# Fitting a helical minibinder to a DUF1653 surface

How does a binder grip a surface where greasy and charged side chains sit side by side? On this DUF1653 domain-containing protein from Pullulanibacillus, the strands present Leu24 and Phe26 among Glu11, Lys13, Arg28 and Glu38, while loops add Leu19 and Leu35. Covering the nonpolar groups is favorable, but burying a charge without a partner is costly.

Target sequence: MDYEKHQKGYEFKATYSHLNHSGLLFIRNETDGSLVRELPFPCQFEKITEEEVQKAINGFFEQIEER

The starting design, a 94-residue minibinder, meets this surface with its first and third helices.

Starting sequence: SNKEASKAKKKNYKDIVMKSVNRNIKYAKKRVKGYSKRVRRKLRRALRRVKRIARRELRKAKTGDEFLEVAIEMHAMAEEALGEAIQAQAKAEQ

Modelled complex:
Amino acid sequence: MDYEKHQKGYEFKATYSHLNHSGLLFIRNETDGSLVRELPFPCQFEKITEEEVQKAINGFFEQIEER
Amino acid sequence: SNKEASKAKKKNYKDIVMKSVNRNIKYAKKRVKGYSKRVRRKLRRALRRVKRIARRELRKAKTGDEFLEVAIEMHAMAEEALGEAIQAQAKAEQ
């Protein structure tokens, strides 16, 4: 896994996926231990950057916080 | 910290992971469209192994963390299988 981040009670693990032709973000809720989802995100090359990962994380929070 | 998930949660996590595994298999097969029959057959065999292993590991998993690790490992195995197919096709085209 290329990146691991912990924000707002969630664990995020990110890698580039040749299968998806995209970044892939694995998301788990650390507060209750639940498996949340896998979230594909766009990336410019066959390699992810920390900026792209953080943008995907922010997008996840925007989606769940809209409710 | 990693307490055992309830029966209902385990069913949900298993479905999430199997959806991921099936998507990876679908994408791998798409990536080798037009490859030789021998290479495509070899890839399909490897992907059936990934699916079999996924089901086995999902039966053992108890916590959300363990289910996540299964998803990560099955993705890595599918990536490796695809990489081997790409290499085999490139060698056959020499």
């Amino acid at each position: 896994m290329d990146y691991e981040k912990h924000q707002k009670g969630y664990e995020f693990k990110a890698t580039y996926s040749h299968l998806n032709h995209s970044g892939l973000l694995f998301i788990r809720n650390e507060t209750d231990g639940s498996l949340v989802r896998e979230l594909p995100f766009p990336c410019q090359f066959e390699k992810i950057t920390e900026e792209e990962v953080q943008k995907a994380i922010n997008g996840f929070f925007e989606q769940i916080e809209e409710r | 910290s990693n307490k055992e998930a309830s029966k209902a949660k385990k069913k949900n996590y298993k479905d999430i992971v199997m959806k991921s595994v099936n998507r990876n298999i679908k994408y791998a097969k798409k990536r080798v469209k037009g490859y030789s029959k021998r290479v495509r057959r070899k890839l399909r065999r490897a992907l059936r192994r990934v699916k079999r292993i996924a089901r086995r590991e999902l039966r053992k998993a108890k916590t959300g963390d363990e289910f996540l690790e299964v998803a990560i490992e099955m993705h890595a195995m599918a990536e490796e299988a695809l990489g081997e197919a790409i290499q085999a096709q490139a060698k056959a085209e020499q």

All structures and binding effects here come from computation, not experiment. Each candidate is built on and compared with the parent, the best design so far.

## Around the Leu19 loop

The first candidate is N24F/E79V, and binding drops, per the model. In the parent, binder Asn24 rests on target Leu19, while binder Glu79 hydrogen-bonds to target Ser17 and the backbone of His18 and Leu19. Valine cannot make those bonds, a plausible cost, but the candidate has no reliable pose to inspect. The starting design remains the parent.

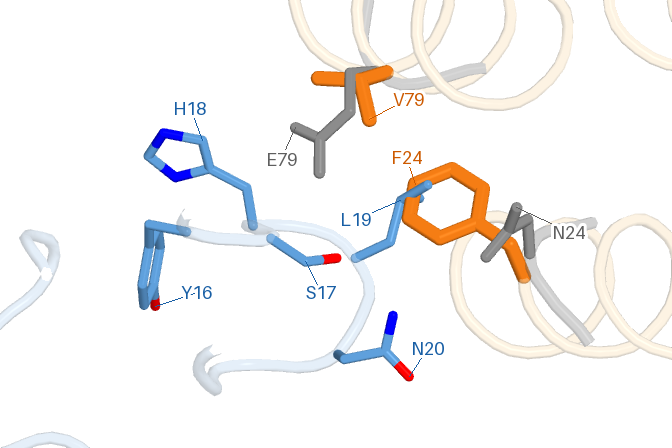
N24F/E79V overlaid on the parent's pose near target Ser17, His18 and Leu19, with old side chains gray, new ones orange and target residues blue. Here and below, any dashes link polar atoms that lie close in one sampled model; the text goes by what most predictions agree on, which may be fewer bonds.

In the S20D/A28P/A71G/A78L variant, predicted recognition of the target is poorer than the parent's. No clear binding mode emerges. Aspartate puts a negative charge where binder Ser20 hydrogen-bonded to target Glu38, and proline and glycine both tend to destabilize helices, so there are several suspects.

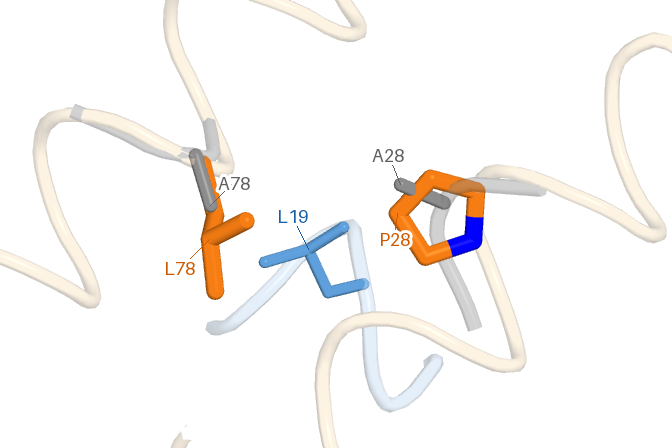
A28P and A78L overlaid on the parent's pose beside target Leu19.

Y27V brings essentially no change in predicted affinity. Binder Tyr27 lies against target Leu19 and Asn20, whereas valine reaches only Leu19. The ring and its Asn20 contact appear dispensable, but with no gain the parent stays.

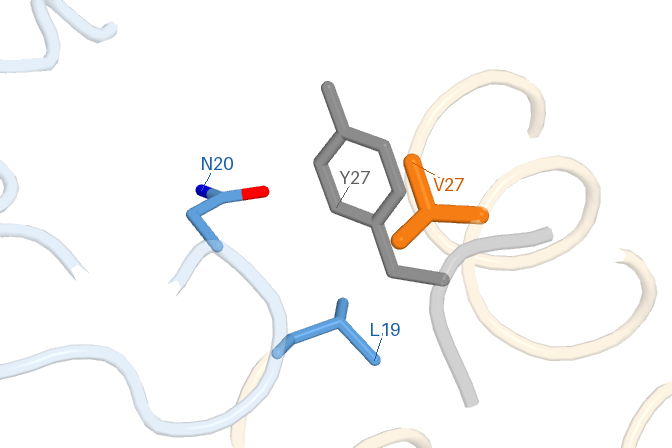
Y27V beside target Leu19 and Asn20.

The N24D/E69I/H75R/A78G variant is a weaker binder than the parent in the model. Its placement is uncertain. The substitutions remove binder Glu69, which forms a salt bridge with target Lys13, and binder His75, which hydrogen-bonds to target Ser17 and touches Leu24. Either loss could matter, as could the new charges or the glycine.

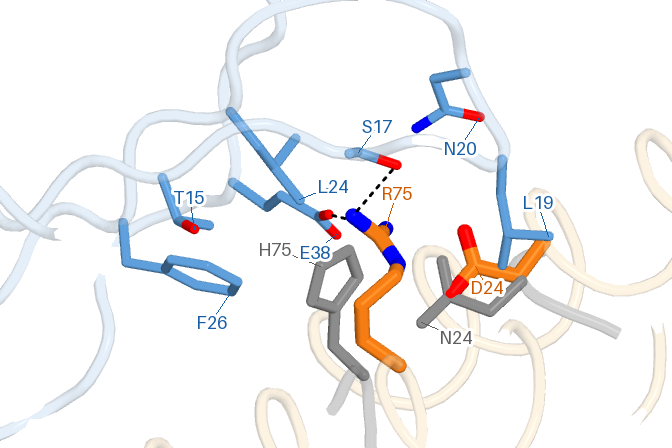
H75R and N24D among target Ser17, Leu19, Leu24, Phe26 and Glu38.

Under R23V/G64P/E69R/L82M, the interface is expected to weaken. The model cannot settle on a pose, but the parent suggests an electrostatic explanation. Binder Arg23 can no longer pair with target Glu38 once it is valine, and binder position 69 turns positive opposite target Lys13. Proline may also strain the third helix.

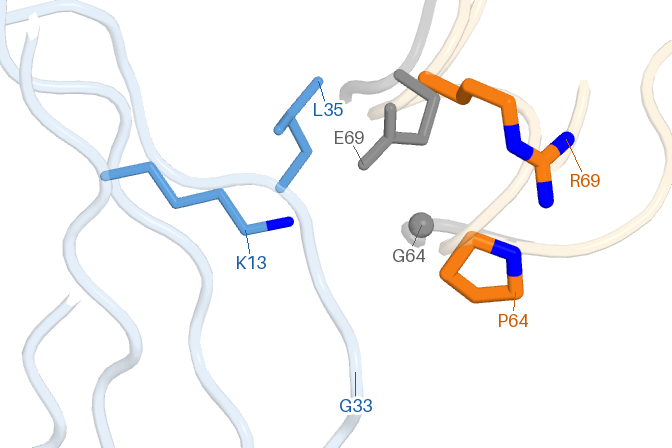
G64P and E69R near target Lys13, Gly33 and Leu35.

I72L/E79Y leaves the design a weaker predicted binder. Leucine reshapes the side chain that sits on target Met1 and Phe26, and tyrosine replaces the carboxylate bonded to the target's loop backbone with a bulky ring. The second change looks more disruptive, though without a trustworthy complex that is conjecture.

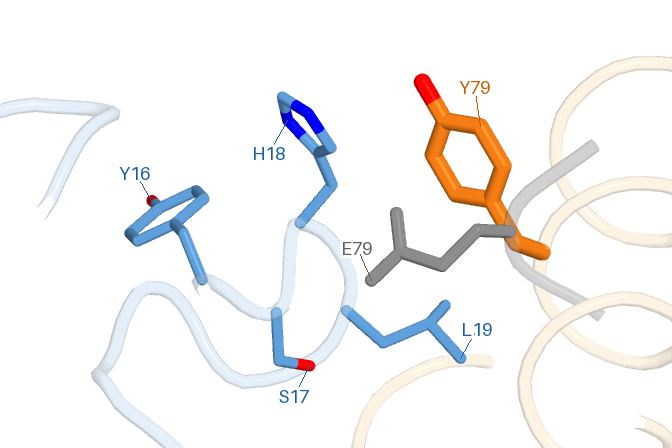
E79Y beside target Tyr16, Ser17, His18 and Leu19.

Next comes N24W/Y27I, and modelled binding rises sharply. Where binder Asn24 touched only target Leu19, tryptophan spans Leu19, Leu24, Phe26 and Glu38. Binder Ile27 keeps the Leu19 contact and gives up Asn20, and a backbone hydrogen bond appears between binder Ser1 and target Glu30. The broad indole covering nonpolar surface is the likeliest source of the gain, although neither substitution is tested alone. This candidate becomes the parent.

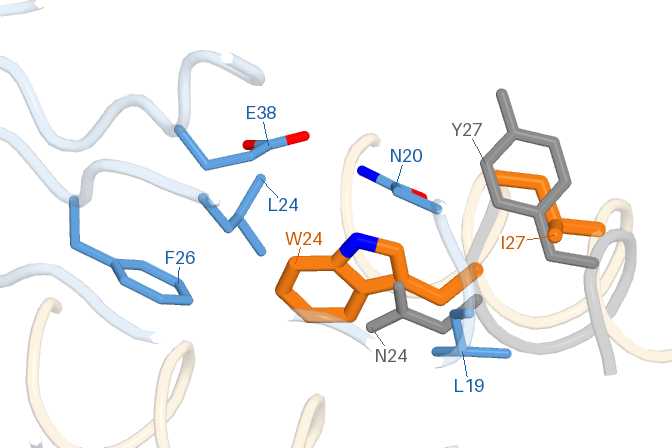
N24W/Y27I against target Leu19, Asn20, Leu24, Phe26 and Glu38.

With R23F/I27L/D65Q/E79R, computed recognition is far poorer than the parent's. No dependable pose is found. The binder loses the charges that paired Arg23 with target Glu38 and Asp65 with target Arg28. Arginine at binder position 79 is also a hydrogen-bond donor, probably ill suited to a loop that accommodates glutamate.

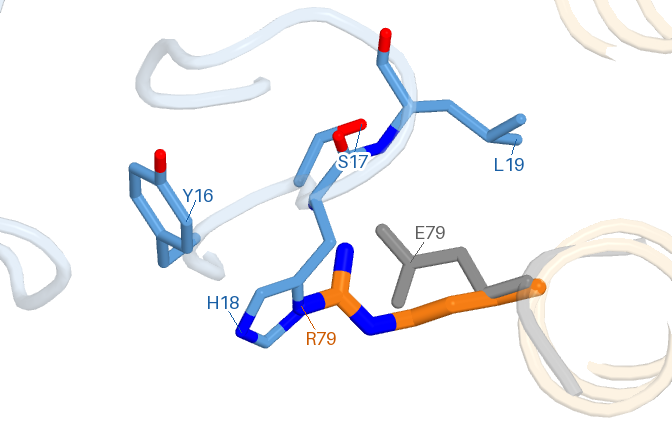
E79R overlaid on the parent's pose beside target Ser17, His18 and Leu19.

L68I/E79G gives a large loss in predicted affinity. Binder Ile68 keeps leucine's contact with target Phe26 and adds Leu35. Binder Gly79, however, only grazes target Leu19, and glutamate's hydrogen bonds to the loop are gone, as is the bond from binder Ser1 to target Glu30. Losing Glu79 seems the main cost, though the substitutions are not separated.

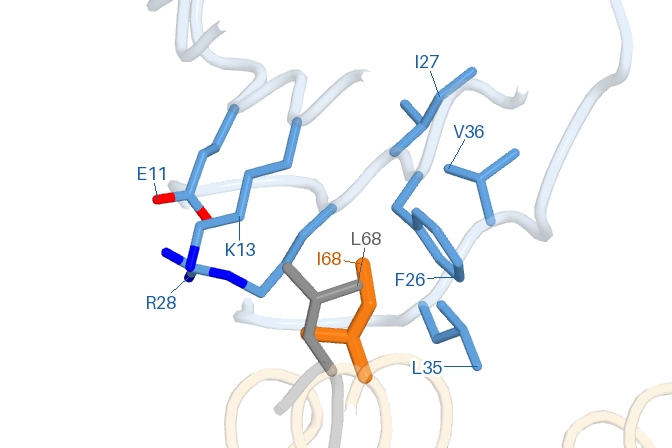
L68I near target Phe26, Arg28 and Leu35.

## The charged flanks at Arg28 and Glu38

The Y13F/R23I/D65Y/L68Y variant is predicted to bind more strongly than the parent. Binder Tyr68 trades leucine's Phe26 contact for target Arg28, Ser34 and Leu35, and hydrogen-bonds to Glu11. Binder Tyr65 gives up aspartate's salt bridge but still lies against target Arg28, forms a backbone hydrogen bond with Gly33, and removes a negative charge near Glu11. Binder Phe13 adds target Asp32 to the existing Ser34 contact.

Together these changes apparently outweigh the losses, which include the salt bridge from binder position 23 to target Glu38 and the Ser1 backbone bond. All four substitutions carry forward.

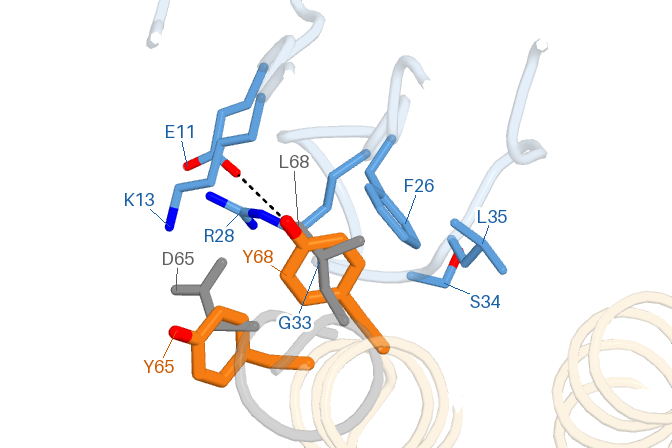
L68Y and D65Y among target Glu11, Arg28, Gly33, Ser34 and Leu35.

Under I23R, the modelled interface becomes stronger. Isoleucine hardly reaches target Glu38, while arginine restores the salt bridge, and binder Trp24 now hydrogen-bonds to the same glutamate. Binder His75 loses its bond to target Ser17, evidently an affordable price. This single reversion suggests that R23I was a liability within an otherwise helpful set, and it gives the new parent.

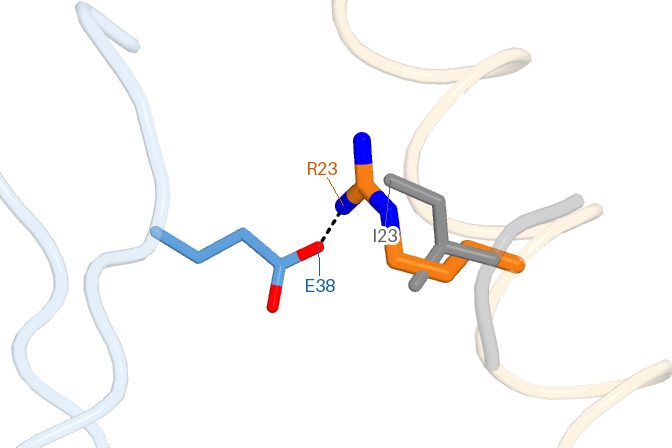
I23R beside target Glu38.

## The loop from Asp32 to Leu35

F13Y leaves the design a much weaker binder, by prediction. Binder Phe13 touches target Asp32 and Ser34, but tyrosine keeps only Ser34. Elsewhere, binder Ser20 packs less closely on target Glu38, and binder Glu79 gains a hydrogen bond to target His18. The added hydroxyl may fit poorly against the loop, though these modest shifts do not fully explain so large an effect.

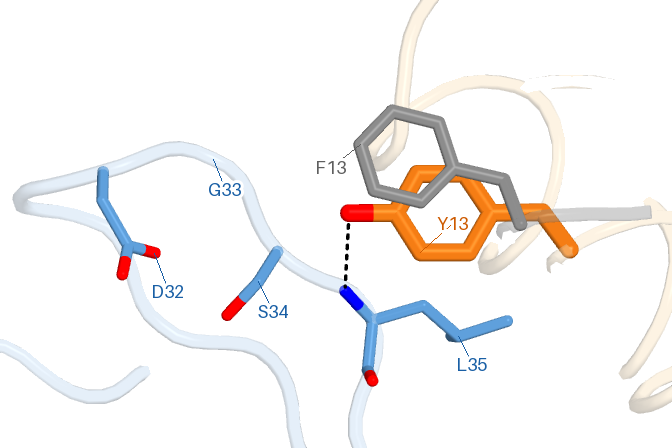
F13Y beside target Asp32, Gly33, Ser34 and Leu35.

The next candidate is F13L, and binding drops steeply, per the model. Leucine contacts target Leu35 and Val36 instead of Asp32 and Ser34. Binder Ile16 loses target Leu35, and the hydrogen bonds from binder Trp24 to Glu38 and binder Tyr68 to Glu11 disappear. Being nonpolar is apparently not enough here, and phenylalanine's flat shape may help seat the rest of the interface.

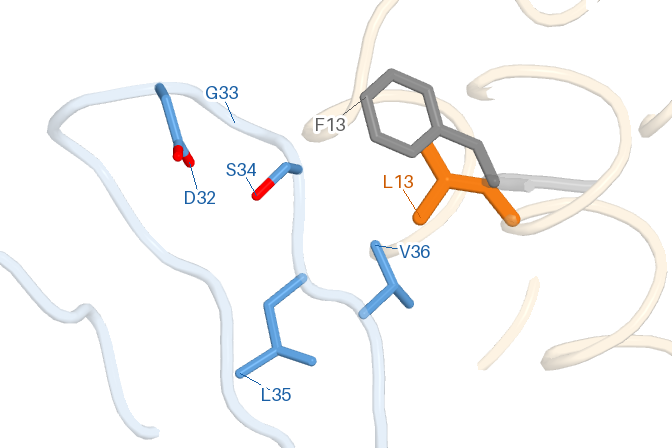
F13L beside target Asp32, Ser34, Leu35 and Val36.

In F13A/I27V/A78I/L82Y, predicted recognition is poorer than the parent's. Binder Ala13 makes no lasting contact. Near target Leu19, binder Val27 and Ile78 behave much like their predecessors, while Tyr82 also reaches target His18. The hydrogen bonds of binder Trp24, Tyr65 and Tyr68 to target Glu38, Gly33 and Glu11 are lost, although Tyr68 finds the backbone of Lys13. The decline is smaller than with F13L alone, perhaps because other substitutions compensate.

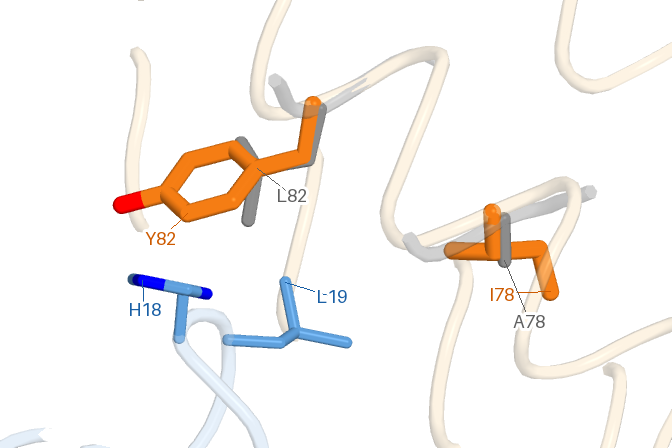
L82Y and A78I beside target His18 and Leu19.

## Across the strands

S20D/W24N/Y68K/E79D produces a large loss in computed affinity. The candidate cannot be placed with confidence. It removes the aromatic rings at binder positions 24 and 68, puts acid near target Glu38 and a base near target Arg28, and shortens the carboxylate that reaches the Leu19 loop. Any of these could contribute.

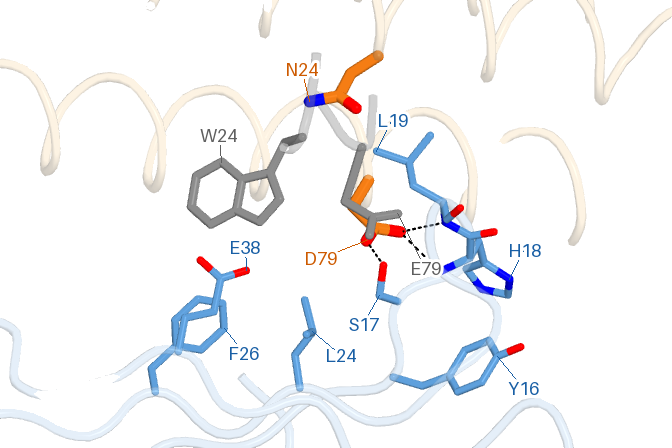
E79D and W24N near target Ser17, His18, Leu19, Phe26 and Glu38.

The I27F/Y65D/Y68L/I72M variant is expected to bind far more weakly than the parent. Binder Phe27 reaches target Asn20 and binder Met72 adds target Lys13. Binder Asp65 regains the salt bridge to target Arg28, but sits near the like charge of Glu11 and lacks the Gly33 bond. Binder Leu68 returns to target Phe26 and cannot hydrogen-bond to Glu11, while binder Phe13 slips off target Asp32. The pattern suggests that the tyrosines are worth more than the salt bridge.

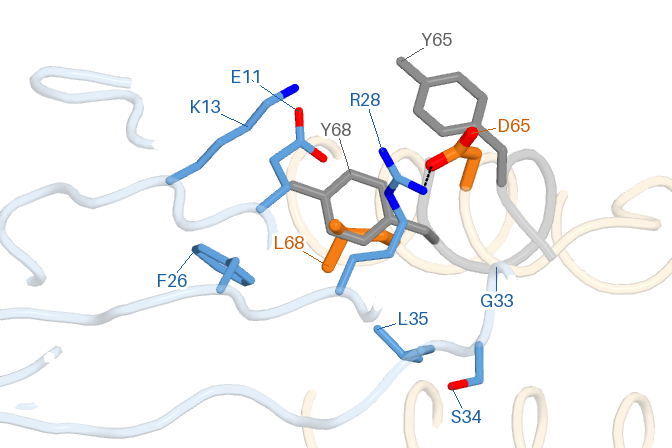
Y68L and Y65D among target Glu11, Phe26, Arg28, Gly33 and Leu35.

Under S20T/Y68W, the predicted interface becomes much weaker. Binder Thr20 preserves serine's contacts with target Glu38. Binder Trp68 spreads over target Glu11, Lys13, Phe26, Ile27 and Arg28, but gives up the Glu11 hydrogen bond and leaves Ser34 and Leu35. Binder Phe13 loses target Asp32, and binder Trp24 and Tyr65 lose their hydrogen bonds, despite new bonds from His75 and Glu79. The larger ring may push the binder out of register, though threonine cannot be ruled out.

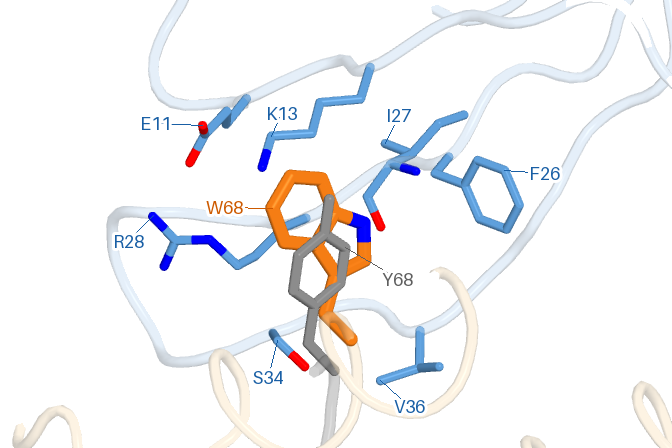
Y68W among target Glu11, Lys13, Phe26, Ile27 and Arg28.

## The whole interface

The best design is the parent produced by I23R. It differs from the start by Y13F/N24W/Y27I/D65Y/L68Y, has a confidently modelled interface, and is predicted to bind far better.

Final sequence: SNKEASKAKKKNFKDIVMKSVNRWIKIAKKRVKGYSKRVRRKLRRALRRVKRIARRELRKAKTGYEFYEVAIEMHAMAEEALGEAIQAQAKAEQ

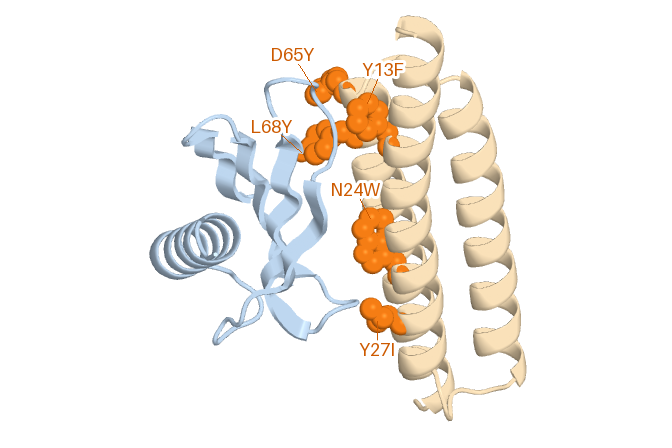
The final complex, with the target pale blue, the binder pale orange and side chains that differ from the start as orange spheres.

On the binder's first helix, the predictions favor phenylalanine at 13 against target Asp32 and Ser34, and arginine at 23 opposite target Glu38. Single substitutions support both. They also favor tryptophan at 24, which covers target Leu19 and Phe26 while joining binder Ser20 in hydrogen bonding to Glu38. A branched nonpolar side chain seems sufficient at 27.

On the third helix, they favor tyrosines at 65 and 68 around target Arg28, with the latter bonded to Glu11, and glutamate at 79 to hold target Ser17 and the adjoining backbone. Every candidate that replaces Glu79 fares worse, though always with other changes present.

The predictions argue against tyrosine or leucine at binder position 13 and, less directly, against like charges facing each other, helix-breaking residues and extra bulk at 68. What this target appears to reward is aromatic cover that still leaves its polar groups with partners.